Minibinder substitutions at a helical surface of Bradyrhizobium PhoB

The binder covers a helix and the loop leading into it on PhoB, an OmpR-family phosphate regulon response regulator from an unclassified Bradyrhizobium. The surface mixes valines, histidines and a glycine with charged, mostly basic, side chains. All structures and changes in binding described here are computational predictions, not laboratory measurements.

Target sequence: MEVPKNQASKQLSDGDEQSNSARVACSRDHLEFLDVVMDVRTQRVSRSGRPIKMRPVEFRLLQYFLEHPQQVFSRAELLSSIWGQHLHVVSRTVDVHVGRLRKALNKNGQPNCIRTVHSRGYSLDAQD

Starting binder, 77 residues: SLRNRIRRLIRRIRRIIAQGILSEEHEEFLEDLLDYLIEILQEMLAGEEIPEDEKEFIRELIEEADRLIEEYDRRNQ

At the start, the binder's second helix runs from target His88 and Val90, past Val96 and Gly99, to Lys103. Its third helix lies against target Arg92, Asp95 and Tyr122. Each step makes substitutions in the incumbent, the best binder so far, and is judged against it.

Step 1. Glu64→Arg reverses the charge of a third-helix residue that rests against target Arg92 and forms a salt bridge with it. The substitution is predicted to destabilize the complex and is not kept. The variant cannot be placed reliably on the target, but trading an ion pair for two neighbouring positive charges is a likely cause.

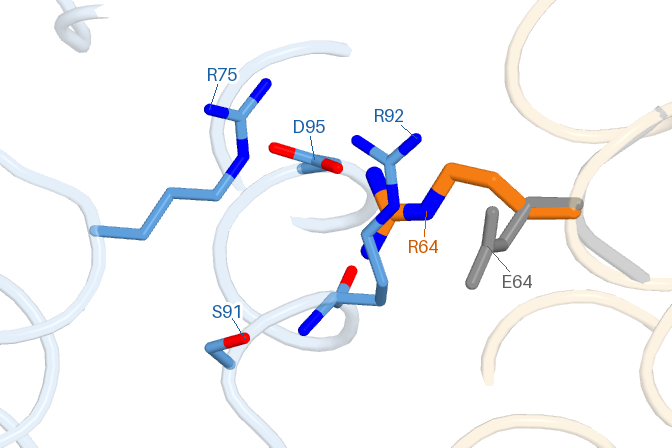
Glu64→Arg overlaid on the incumbent's pose, with the old side chain in gray, the new one in orange, and target Arg75, Ser91, Arg92 and Asp95 in blue. Dashes in these pictures mark polar contacts in a single prediction; the discussion ignores those that don't recur across predictions.

Step 2. His26→Tyr, Phe29→Met and Glu54→Asn are made together. On the second helix, His26 grazes target Val90, while Phe29 sits against target Val90, Arg92 and Val96. On the third, Glu54 just reaches target Gly99 and Lys103. The set is predicted to diminish binding and is dropped. No dependable pose emerges. Losing the aromatic ring over the valines may matter, although the substitutions cannot be separated.

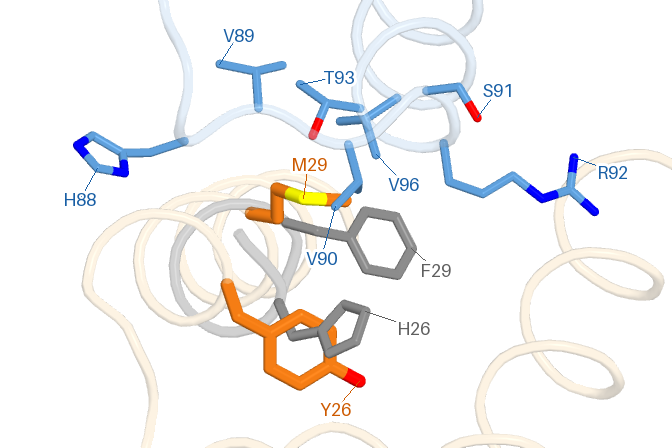
Phe29→Met and His26→Tyr overlaid on the incumbent's pose, near target His88, Val90, Arg92 and Val96.

Step 3. Asp35→Ala removes a second-helix carboxylate that only brushes target Arg100. The change is predicted to be neutral, and the incumbent stays. The variant's placement is uncertain, but the result suggests that this marginal contact contributes little at this stage.

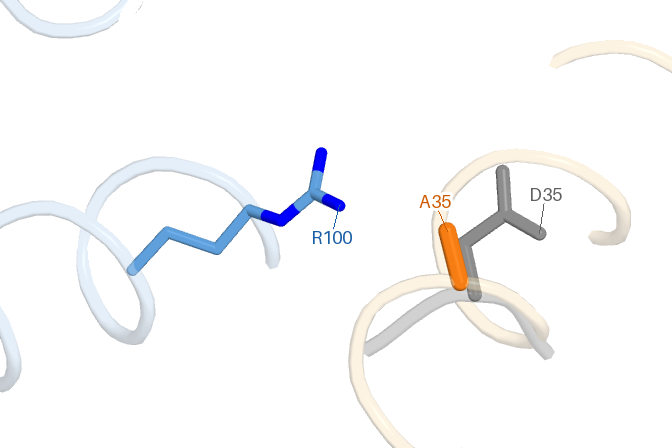
Asp35→Ala beside target Arg100.

Step 4. Ile40→Thr puts a smaller, polar residue on the second helix, where isoleucine leans on target Lys103. This is predicted to boost binding, and the variant becomes the incumbent. Thr40 hydrogen-bonds to the lysine, whose charged tip is probably better served by a hydroxyl than by hydrocarbon. Elsewhere, binder Asp32 gains contact with target His97, and binder Asp35 and Glu60 form salt bridges with target Arg55 and Arg92, respectively.

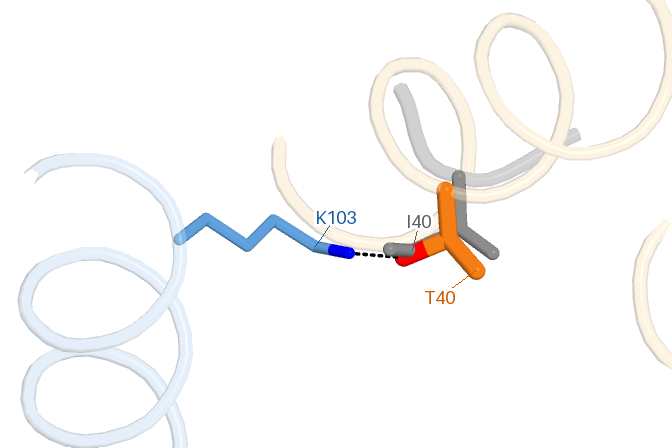
Ile40→Thr beside target Lys103.

Step 5. Asp32→Leu and Glu60→Ser remove an acid from each interface helix. Asp32 touches and hydrogen-bonds to target His97, and Glu60 pairs with target Arg92. Predicted binding is essentially unchanged, so neither is carried forward. Leu32 lies against target Val96 and His97, Ser60 hydrogen-bonds to target Arg92, and binder Phe57 gains contact with target Gly99. These gains may simply offset the polar contacts given up, which also include the bridge from binder Asp35 to target Arg55.

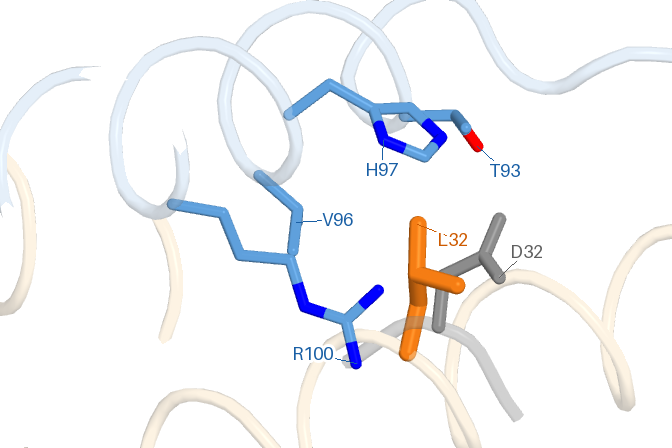
Asp32→Leu among target Thr93, Val96, His97 and Arg100.

Step 6. Asp32→Ala is paired with Glu64→Tyr. Asp32 hydrogen-bonds to target His97, while Glu64 in this incumbent touches target Arg92 without a salt bridge. The pair is predicted to stabilize the complex greatly, and both are retained. Ala32 settles against target Val96 and Tyr64 against target Arg92, which loses its contacts with binder Glu60 and Leu61. A methyl group plausibly suits the valine, and an aromatic ring offers arginine a broad face, but neither substitution can be credited alone.

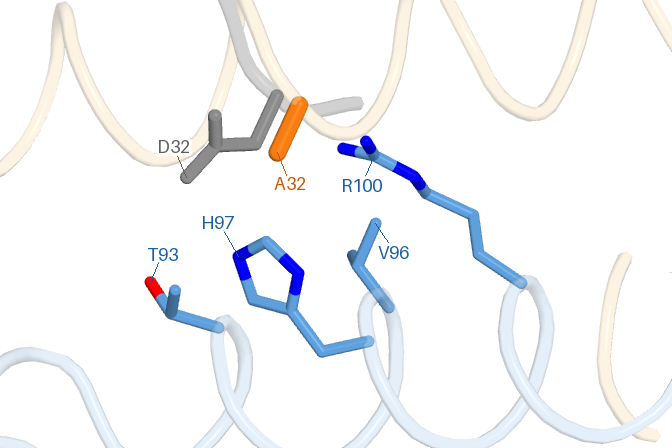
Asp32→Ala among target Thr93, Val96, His97 and Arg100.

Step 7. Glu25→Ala, Glu28→Gln and Glu39→Ser neutralize acids along the second helix. Glu25 contacts target Val89 and Val90, Glu28 skims target Trp83, and Glu39 lies against target Lys103. Together they are predicted to be beneficial, and all three join the incumbent. Ala25 meets target His88 and Val89, Gln28 remains peripheral, and Ser39 keeps the lysine contact. Binder Glu24 and Phe57 pick up target His88 and Gly99, respectively, while binder Tyr36 leaves target Val96. Less charge beside the loop's valines may help, though the individual contributions are unresolved.

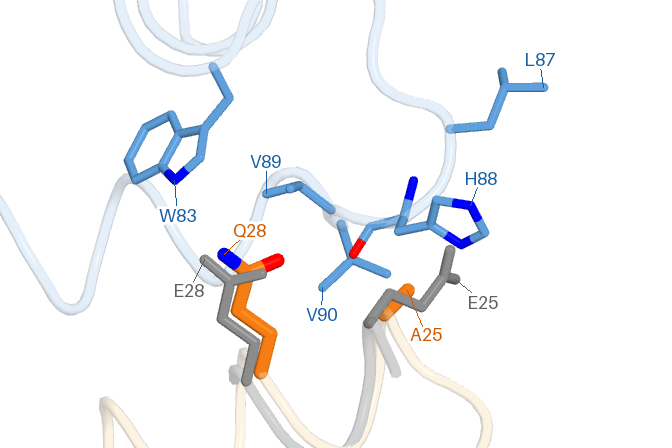
Glu25→Ala and Glu28→Gln beside target Trp83, Leu87, His88, Val89 and Val90.

Step 8. Phe57→Tyr adds a hydroxyl to the third-helix ring that rests on target Asp95, Gly99 and Tyr122. It is predicted to be strongly deleterious, and phenylalanine stays. The binder adopts a different pose, in which Tyr57 hydrogen-bonds to target Trp83 and His97 and touches target Ser91. The original site may lack the room or a suitable partner for a buried hydroxyl.

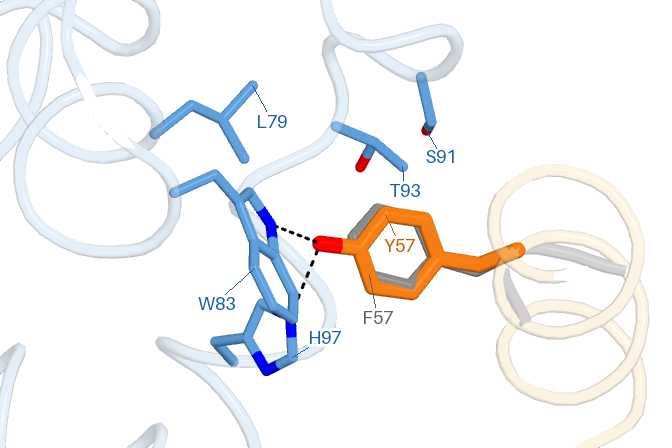
Phe57→Tyr with the incumbent laid onto the variant's pose, near target Trp83, Ser91 and His97.

Step 9. Tyr36→Arg replaces a second-helix ring that lies across target Gly99, Arg100 and Lys103. The substitution is predicted to diminish binding sharply and is discarded. Its contacts cannot be assigned with confidence. Arginine probably covers the flat patch at the glycine poorly, while bringing positive charge between basic target residues.

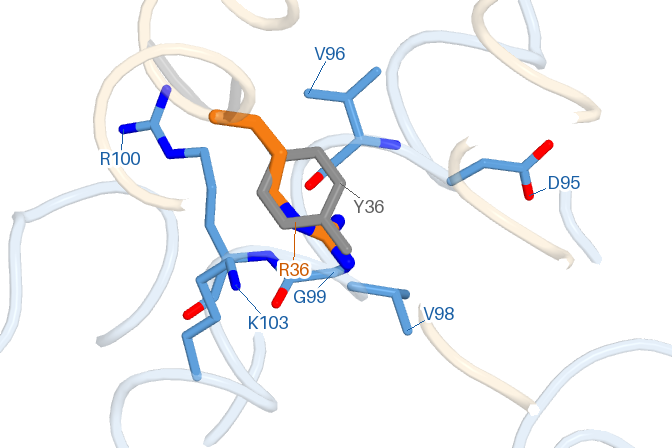
Tyr36→Arg overlaid on the incumbent's pose, near target Val96, Gly99, Arg100 and Lys103.

Step 10. Phe29→Leu shrinks the side chain that spans target Val90, Arg92, Thr93 and Val96. A large destabilization of the complex is predicted, so the incumbent stands. The binder docks differently, with Leu29 against target His86 and Leu87. Hydrophobicity alone seems insufficient at the original site, where a branched side chain may not fill the space as a flat ring does.

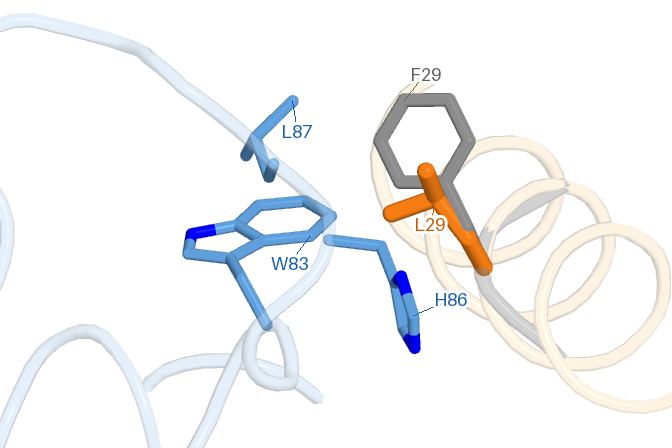
Phe29→Leu with the incumbent laid onto the variant's pose, near target Trp83, His86 and Leu87.

Step 11. Glu24→Gln, Phe29→Leu and Glu43→Arg are spread along the second helix. Glu24 touches target His88, Phe29 sits between target Val90 and Val96, and Glu43 forms a salt bridge with target Lys103. The combination is predicted to be highly deleterious and is set aside. There is no trustworthy pose. Phe29→Leu could account for the loss by itself, so the cost of the other substitutions is unknown, although arginine would be expected to repel the lysine.

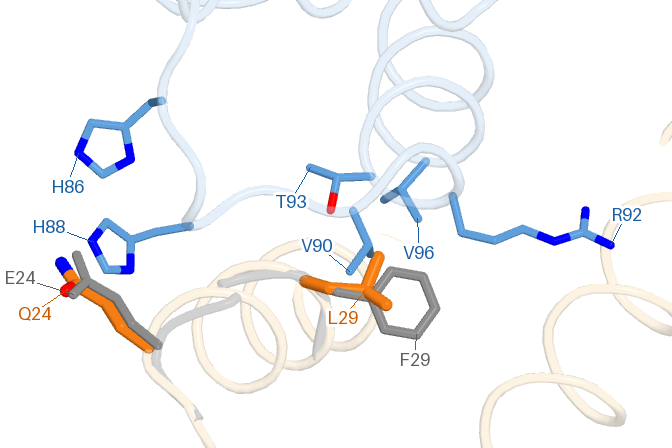
Phe29→Leu and Glu24→Gln overlaid on the incumbent's pose, near target His88, Val90, Arg92 and Val96.

Step 12. Phe29→Leu and Leu33→Phe exchange side chains a helical turn apart, both of which contact target Val96. The swap is predicted to destabilize the complex severely and is not adopted. The binder's position is unresolved, but a ring at position 33 apparently cannot make up for the one removed from position 29.

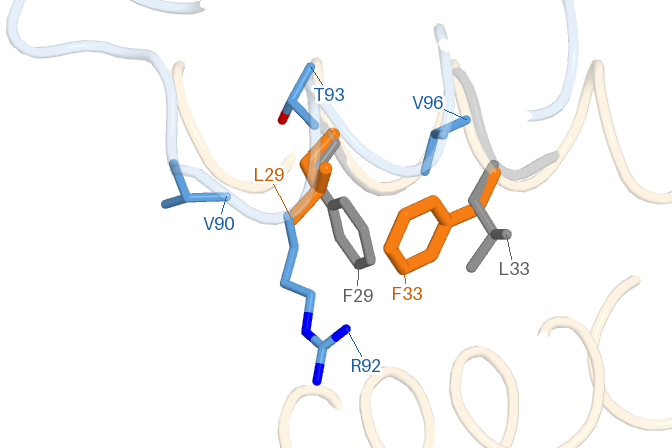
Phe29→Leu and Leu33→Phe overlaid on the incumbent's pose, near target Val90, Arg92, Thr93 and Val96.

Step 13. Phe29→Trp enlarges the ring that contacts target Val90, Arg92, Thr93 and Val96. Binding is predicted to diminish greatly, and Phe29 remains. Tryptophan keeps those neighbours and adds a hydrogen bond to the backbone of target Arg92. Binder His26 and Tyr64 reach target Val90, and binder Glu60 pairs with target Arg92. However, binder Glu24 loses target His88, and binder Ala32 loses target Val96 and His97. The bulkier ring may lift the second helix, though these mixed changes do not explain so large a drop.

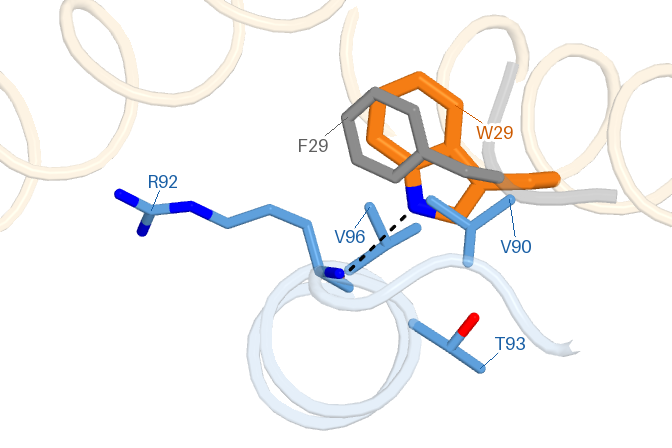
Phe29→Trp among target Val90, Arg92, Thr93 and Val96.

Step 14. Ala32→Val and Tyr36→Lys alter the middle of the second helix. Ala32 fits against target Val96 and His97, and Tyr36 covers target Gly99, Arg100 and Lys103. The pair is predicted to be strongly deleterious, and neither is kept. No clear binding arrangement is found. As in step 9, a positive charge in place of the ring is a plausible cause, but the valine's effect is not isolated.

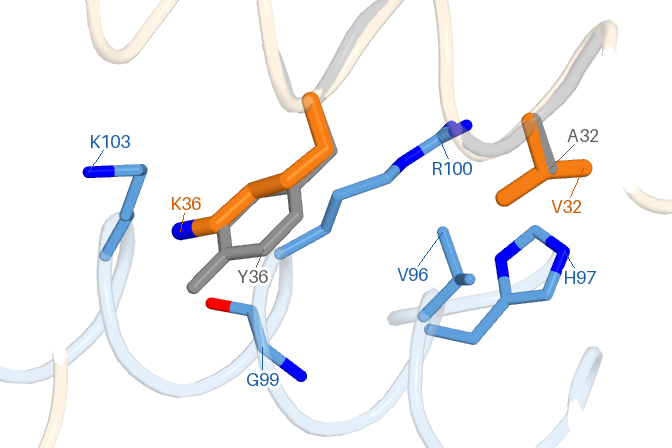
Tyr36→Lys and Ala32→Val overlaid on the incumbent's pose, near target Val96, His97, Gly99, Arg100 and Lys103.

Step 15. Glu43→Gln and Glu54→Trp replace acids on the second and third helices, both salt-bridged to target Lys103. They are predicted to destabilize the complex greatly, leaving the incumbent in place. Gln43 hydrogen-bonds to the lysine, and Trp54 lies on target Arg102, Lys103 and Asn106. Binder Thr40 loses its hydrogen bond to the lysine, and binder Ala32 parts from target His97. The added packing probably cannot repay the lost charge pairing, though either substitution could dominate.

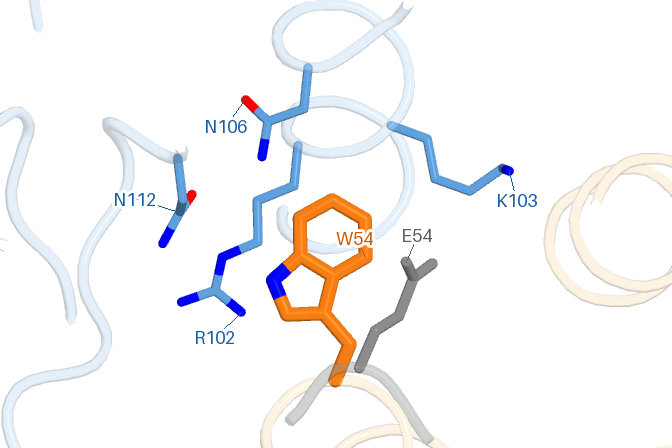
Glu54→Trp beside target Arg102, Lys103, Asn106 and Asn112.

Step 16. Leu33→Ser places a small polar residue where leucine presses on target Val96. It is predicted to diminish binding steeply and is not retained. The variant has no reliable placement, and the likely cost is the loss of nonpolar cover over the valine.

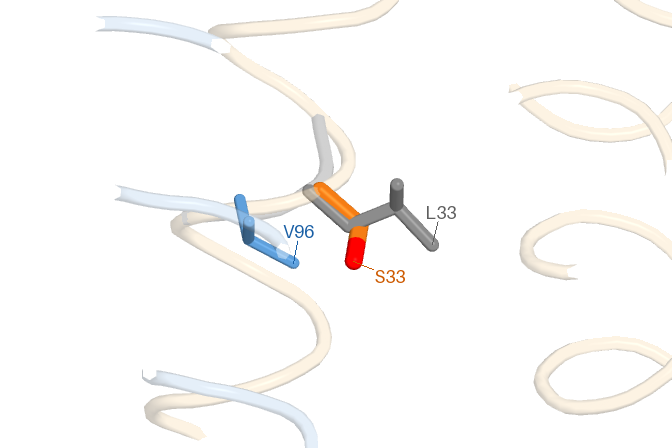
Leu33→Ser overlaid on the incumbent's pose, beside target Val96.

The best design overall is the incumbent from step 7, which carries Glu25→Ala, Glu28→Gln, Asp32→Ala, Glu39→Ser, Ile40→Thr and Glu64→Tyr. It is predicted to bind far better than the start, and its interface is modelled with confidence.

Final sequence: SLRNRIRRLIRRIRRIIAQGILSEAHEQFLEALLDYLISTLQEMLAGEEIPEDEKEFIRELIEYADRLIEEYDRRNQ

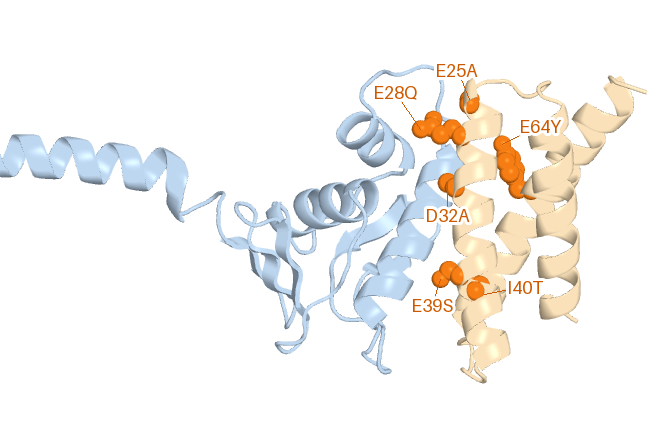
The whole final complex, with the target in pale blue, the binder in pale orange and the side chains that differ from the start as orange spheres.

The predictions favor a closely fitted, largely nonpolar centre. Binder position 29 calls for phenylalanine between target Val90 and Val96, and position 33 for a hydrophobic residue such as leucine on target Val96. Binder Tyr36 and Phe57 supply rings over target Gly99. Alanine at binder position 32 and tyrosine at 64, the latter against target Arg92, are favored as a pair, as are uncharged residues at 25, 28 and 39 as a group. Around target Lys103 the preference is polar, with a hydroxyl at binder position 40 and acids at 43 and 54.

On the binder, the predictions argue against leucine or tryptophan at 29, serine at 33, an added hydroxyl at 57, and giving up both acids that pair with target Lys103. They also disfavor positive charge at binder positions 36 and 64, which face the target's basic side chains.